# Fitting a minibinder to a ferritin-like protein from Litoribacter

A lone phenylalanine stood out at this binding site, the only aromatic side chain in a helical patch rich in lysine, glutamate and serine. The site belonged to a ferritin-like domain-containing protein from Litoribacter, and the sequence used may be just one domain of it. The binder was an 83-residue miniprotein. Nothing here was measured: every structure and every effect on binding is a prediction.

Target sequence: MIFPDHPSPKRLQDHDNQVLATLFLTDLKSIYGTEKEMLDILGLFLRKEFSKDFGKTISFYASISNKHVENLETIFLLVDNPIKSIHGHILSAVSQEAKDISEDNDSSPAIIDLKIYKLLSHFNHYKIACYSQLVAVSDKMGLTDVNGLLRENLHSEQKMSEKIQTSESLLTF

Starting binder: MEELPELTKEELEEIINDEDLGKMSPEELDFLLEELGRQRLNLSNAKKEGDDSYGDLTDEEMDEKLKLFDKVIDIVMDYQSEK

Modelled complex:
Amino acid sequence: MIFPDHPSPKRLQDHDNQVLATLFLTDLKSIYGTEKEMLDILGLFLRKEFSKDFGKTISFYASISNKHVENLETIFLLVDNPIKSIHGHILSAVSQEAKDISEDNDSSPAIIDLKIYKLLSHFNHYKIACYSQLVAVSDKMGLTDVNGLLRENLHSEQKMSEKIQTSESLLTF
Amino acid sequence: MEELPELTKEELEEIINDEDLGKMSPEELDFLLEELGRQRLNLSNAKKEGDDSYGDLTDEEMDEKLKLFDKVIDIVMDYQSEK
Repeated sequence: MIFPDHPSPKRLQDHDNQVLATLFLTDLKSIYGTEKEMLDILGLFLRKEFSKDFGKTISFYASISNKHVENLETIFLLVDNPIKSIHGHILSAVSQEAKDISEDNDSSPAIIDLKIYKLLSHFNHYKIACYSQLVAVSDKMGLTDVNGLLRENLHSEQKMSEKIQTSESLLTF
Repeated sequence: MEELPELTKEELEEIINDEDLGKMSPEELDFLLEELGRQRLNLSNAKKEGDDSYGDLTDEEMDEKLKLFDKVIDIVMDYQSEK
């Protein structure tokens, strides 16, 4: 952290930009780790037997998350920062629940489907919140190309929420 | 398995022009969207791993096709949401 000797309009702007850049980079690394873990979780679930309709939704979500990873890697290049993940407590908890679901041999297939739906719905909404914040910060920083890529990821994540909701209406109990 | 043949660049561009989307049932839109996602993932993985399944495409051509898949997927998803 830099301590300016005497604040001026330029120095105050430089400090605010450093704070915003630090926040943005931390959040970028966090969502990157989230999307990479999402791909692992979705791959884990695809090895289980599900209803055909829900399995197709999971497979499609994997293609969406793969695109999101590619966009995030482009963003790292655009901001000249090494690609790196941060794994927080929320991501660790989701990963553990996904593992528990994958190892559950006692629950009926319908219960497994419901557990997966709930986890994906919660994780989807978590990602929407993360992308919304990244969009807002990148806009404030004037990072137009970065903001555009983040808006793409937010948009497809929001549409994925609707697709997950439709798949829920098809689950039978 | 009823998988679509790999869509050409021209076929993806035809979908963008929206000539057939209005005639598709919800089930047909779901099938199209899932096939677009599957084909995009296959291309992305092949590029990342250096797989020669797409050996006649340069890296630039692969990138252009990936962008085209993304554009088509967004259009179909938006159309599906409006139904």

The binder met the target with its third and fourth helices. Each variant was made from the template, meaning the best design up to that point, and was compared with it.

## 1. E34→R

Binder E34, on helix 3, lay against target K56. Reversing its charge with arginine brought a large predicted loss.

The variant had no reliable binding pose, so there were no new contacts to interpret. A glutamate suits a neighboring lysine, whereas arginine would put two positive charges together, and that repulsion is the likely explanation. The template kept E34.

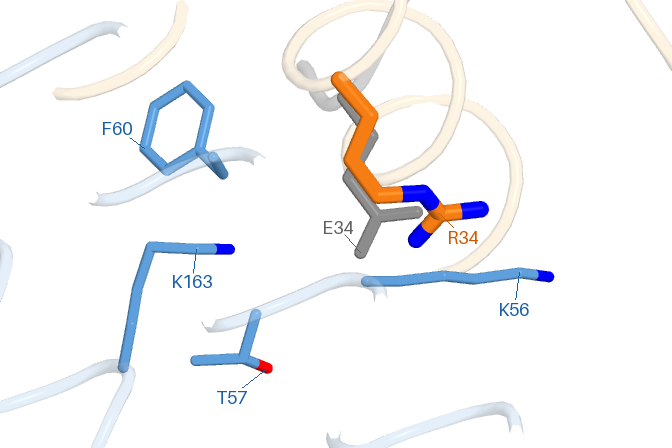
Binder E34→R near target K56, T57, F60 and K163, with the old side chain in gray, the new one in orange and target residues in blue. Throughout, dashed lines are the polar contacts of just the one model drawn; the text counts only contacts that most of the models share.

## 2. D70→Q

On helix 4, binder D70 rested against target K67. Glutamine, which is neutral and one carbon longer, was disfavored by the calculation.

Again the binder could not be placed with confidence. Glutamine can still form hydrogen bonds, but it lacks the negative charge that probably made aspartate a good partner for K67. The extra length may also have mattered. D70 stayed.

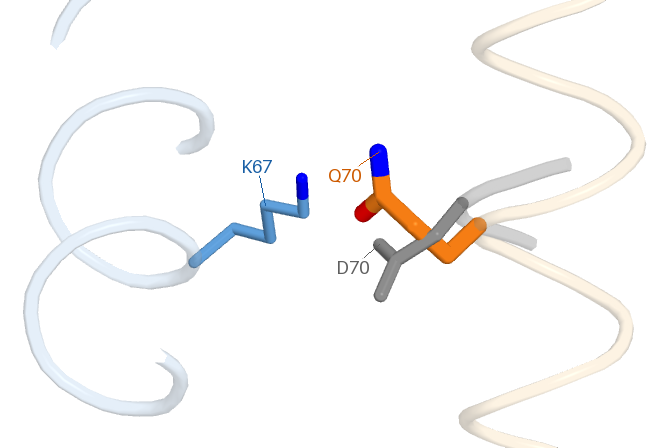
Binder D70→Q beside target K67.

## 3. D78→M

Further along helix 4, binder D78 formed a hydrogen bond with target H155. Methionine in its place was predicted to impair binding.

No dependable pose emerged. Methionine is a poor substitute for a carboxylate as a hydrogen-bonding partner, and it would also remove a negative charge near target K159. Either could account for the result, and the mutation was dropped.

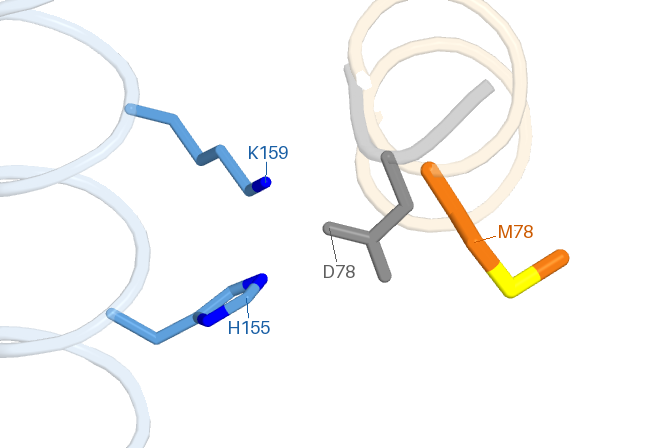
Binder D78→M with target H155 and K159.

## 4. G37→P

Binder G37, within helix 3, only grazed target F60 and S63. The change to proline was strongly disfavored by the calculation.

The modelled complex was too uncertain to show contacts. Proline lacks the backbone NH needed for helical hydrogen bonding, so it may have distorted one of the two helices that faced the target. Its ring could also have crowded a spot where glycine allowed a close approach. Glycine was retained.

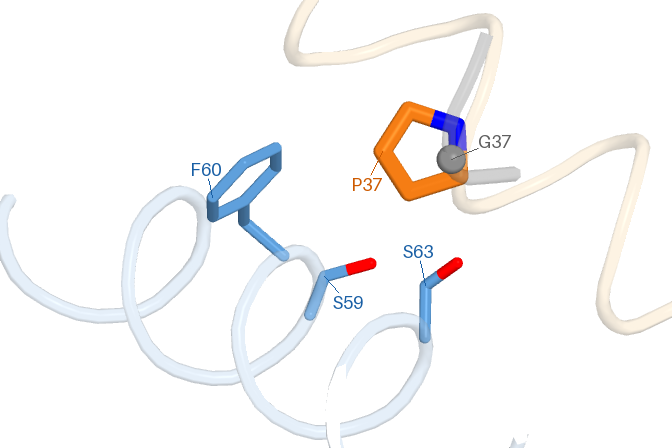
Binder G37→P opposite target S59, F60 and S63.

## 5. S81→L

Near the end of helix 4, binder S81 hydrogen-bonded to target K159 and E162 and also packed against K159. Swapping it for leucine gave a predicted gain.

L81 gave up the hydrogen bonds and lay against K159, E162 and K163. Although these residues have charged tips, their stems are hydrocarbon, and together they can offer a nonpolar surface. Covering that surface was apparently worth more than the serine's exposed hydrogen bonds, which must compete with water. This variant became the template.

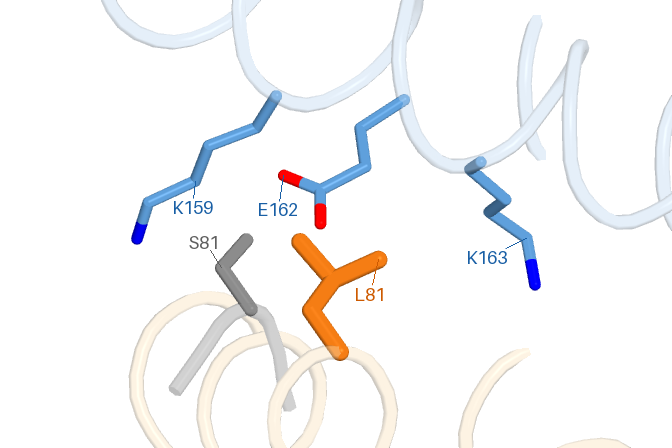
Binder S81→L among target K159, E162 and K163.

## 6. S44→D

Binder S44, on helix 3, made hydrogen bonds to target N66 and E70. With aspartate there, the predicted loss was large.

The calculation found no convincing pose. A serine hydroxyl can donate a hydrogen bond to a glutamate, but aspartate normally cannot, and its negative charge would have faced that of E70. Its somewhat greater size may have added to the problem. The template was unchanged.

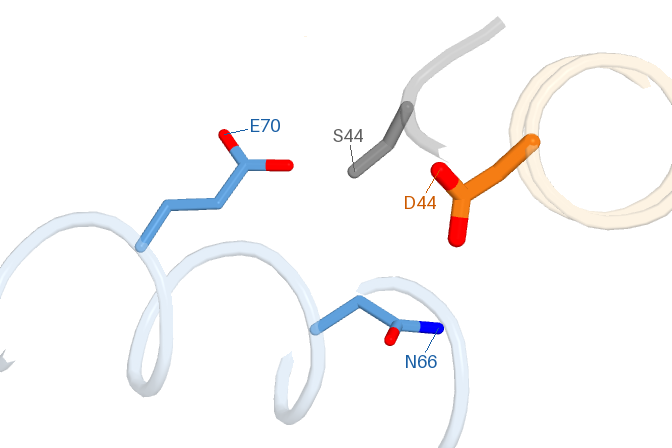
Binder S44→D next to target N66 and E70.

## 7. L81→R

Binder L81 sat on the side chains of target K159, E162 and K163. Replacing it with arginine was predicted to impair binding.

R81 packed against E162 and formed a salt bridge with it, but it also brought a positive charge close to K159. The packing on both lysines was gone. The new ion pair seemingly could not pay for the repulsion and the lost nonpolar contact, which shows why all of a residue's neighbors need checking before a salt bridge is counted as a benefit. Leucine remained.

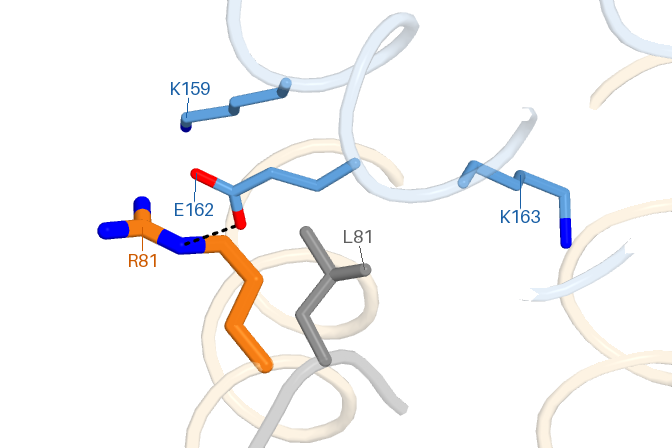
Binder L81→R with target K159, E162 and K163.

## 8. S44→Y

This variant put tyrosine in place of binder S44, the hydrogen-bonding partner of target N66 and E70. The calculation disfavored it heavily.

No trustworthy pose was obtained. Tyrosine has a hydroxyl too, but carries it at the far end of a bulky ring, probably too far out to reproduce the serine's bonds. Taken with the aspartate result, this suggested that the position needed a small hydrogen-bond donor, so S44 was kept.

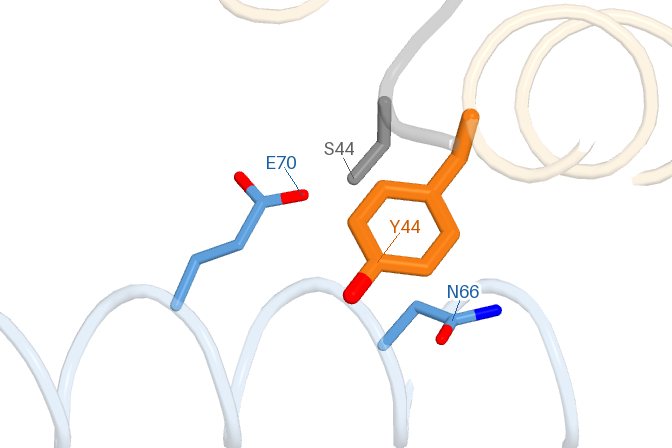
Binder S44→Y facing target N66 and E70.

## 9. L81→I

Binder L81, packed against target K159, E162 and K163, was changed to its isomer isoleucine. Predicted binding was essentially unchanged.

I81 still lay against K159 and E162 but no longer packed on K163. Elsewhere, binder D74 gained a hydrogen bond to K159 involving the backbone. Set beside serine and arginine, the result suggested that a medium-sized nonpolar side chain mattered more here than its exact branching. The template kept leucine.

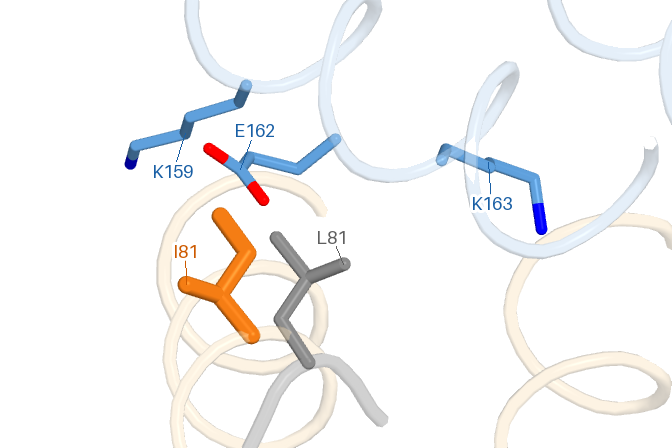
Binder L81→I against target K159, E162 and K163.

## 10. M77→V

Binder M77, on helix 4, reached both target F60 and K159. Shortening it to valine produced a large predicted loss.

The binder no longer had a well-defined placement. Valine is nonpolar, but it was probably too short to span the space between those target residues and may have left a gap in the interface. Its branching next to the backbone also suits a helix less well. The mutation was not carried forward.

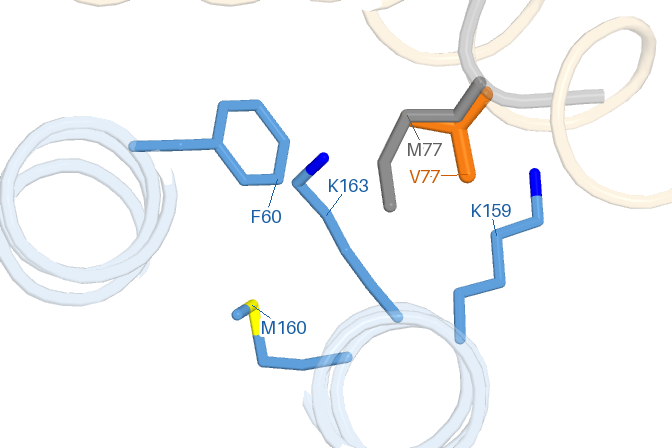
Binder M77→V near target F60, K159, M160 and K163.

## 11. M77→F

Phenylalanine was next tried in place of binder M77, which contacted target F60 and K159. This variant was favored by the calculation.

F77 preserved both contacts and extended the packing to M160 and K163. The ring probably filled the space between F60, M160 and the lysine stems more completely, consistent with the poor showing of the smaller valine. Binder Q80 lost a hydrogen bond to K163, a cost that the added packing appeared to outweigh. The template now carried F77 and L81.

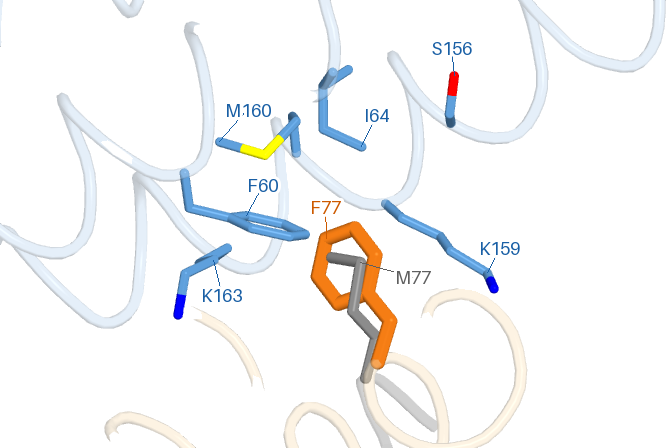
Binder M77→F with target F60, I64, S156, K159, M160 and K163.

## 12. L41→M

Back on helix 3, binder L41 leaned on target N66. Methionine at this position was predicted to improve binding.

M41 packed against S63 as well as N66. Other contacts appeared along the same helix: binder E34 packed on and hydrogen-bonded to target S59, and binder N45 hydrogen-bonded to N66. The flexible, unbranched methionine may have let the helix settle more snugly, so the gain need not have come from its own contacts alone. M41 joined F77 and L81 in the template.

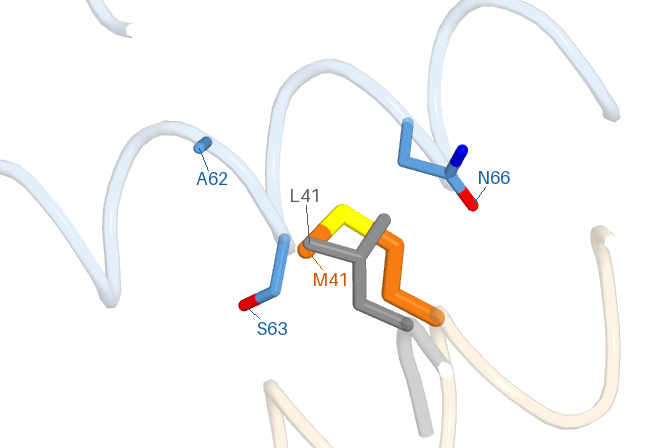
Binder L41→M alongside target A62, S63 and N66.

## 13. Q80→E

In the current template, binder Q80 on helix 4 once more had its hydrogen bond to target K163. The calculation was essentially indifferent to a change to glutamate.

E80 turned that contact into a salt bridge. Meanwhile, binder D30 came to pack on target K56 and sat close to the like charge of target D53. These shifts may have offset one another, or an exposed salt bridge may simply have offered little over a hydrogen bond. Q80 was left in place.

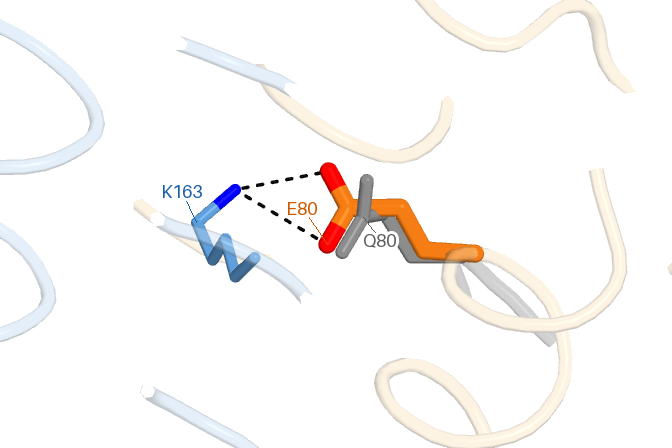
Binder Q80→E beside target K163.

## 14. N45→I

Binder N45, on helix 3, hydrogen-bonded to target N66. Putting isoleucine there yielded neither a clear predicted gain nor a loss.

I45 made only a glancing contact with N66. However, binder S44 regained a hydrogen bond to that residue, and binder M41 added packing on target A62. The neighbors may have compensated, which would make the N45 bond replaceable. The template retained asparagine.

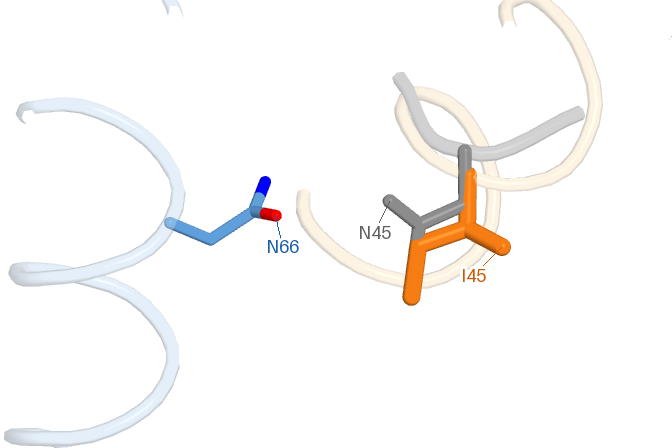
Binder N45→I near target N66.

## 15. K48→R

Binder K48, on helix 3, formed a salt bridge with target E73 while lying close to the positive charge of target K36. Arginine left predicted binding about where it was.

R48 merely brushed N66 and E73, with neither the salt bridge nor the close approach to K36. Losing an attraction and a repulsion together could explain the even result. Lysine stayed.

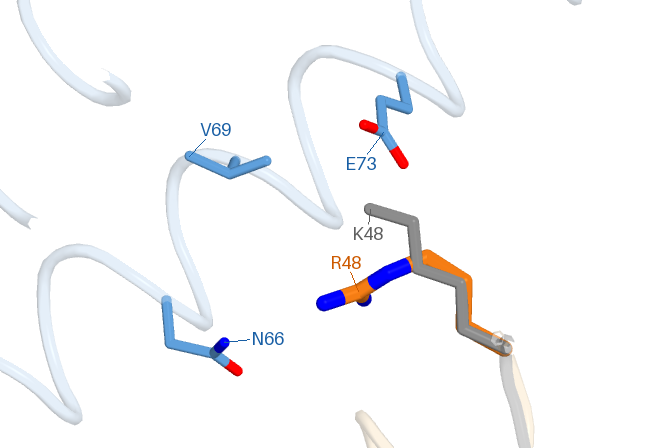
Binder K48→R with target N66, V69 and E73.

## The final design and what this target wants

The best design was variant 12, which combined L41→M + M77→F + S81→L. It showed a large predicted gain over the starting binder, and its interface was modelled with confidence.

Final binder: MEELPELTKEELEEIINDEDLGKMSPEELDFLLEELGRQRMNLSNAKKEGDDSYGDLTDEEMDEKLKLFDKVIDIVFDYQLEK

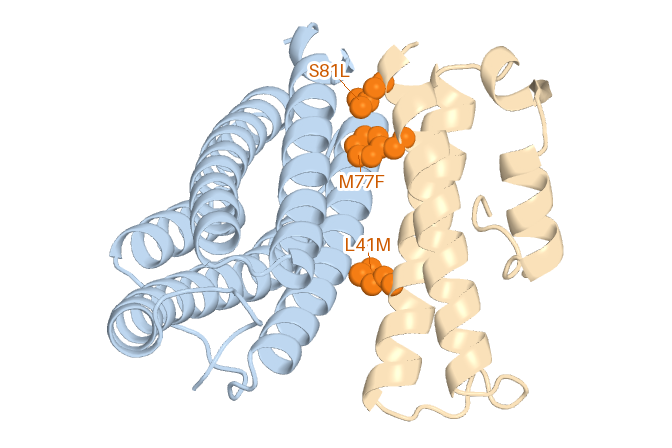
The whole final complex, with the target in pale blue, the binder in pale orange and the side chains that differ from the start as orange spheres.

The predictions favored fuller nonpolar packing on and around target F60. Binder position 77 did best with a large aromatic side chain reaching F60, M160 and the stems of K159 and K163. Binder L33 and I73 also packed on F60, though neither was varied. Position 81 suited leucine or isoleucine against K159 and E162, and position 41 preferred methionine to leucine over S63 and N66.

Around that packing, the predictions favored keeping acidic residues next to the target's lysines: binder E34 by K56, D70 by K67 and D78 by K159, its salt-bridge partner in the final model. They also favored the small serine at binder position 44, hydrogen-bonded to target E70. The salt bridges from binder D30 to K163, R40 to E70 and D74 to K159 were present but untested, while binder positions 45, 48 and 80 each tolerated the one substitution tried.

The changes to avoid, by these predictions, were arginine near target lysines at binder positions 34 and 81, neutral replacements for D70 or D78, an acidic or bulky residue at 44, a short side chain at 77, and proline at 37 within the contacting helix.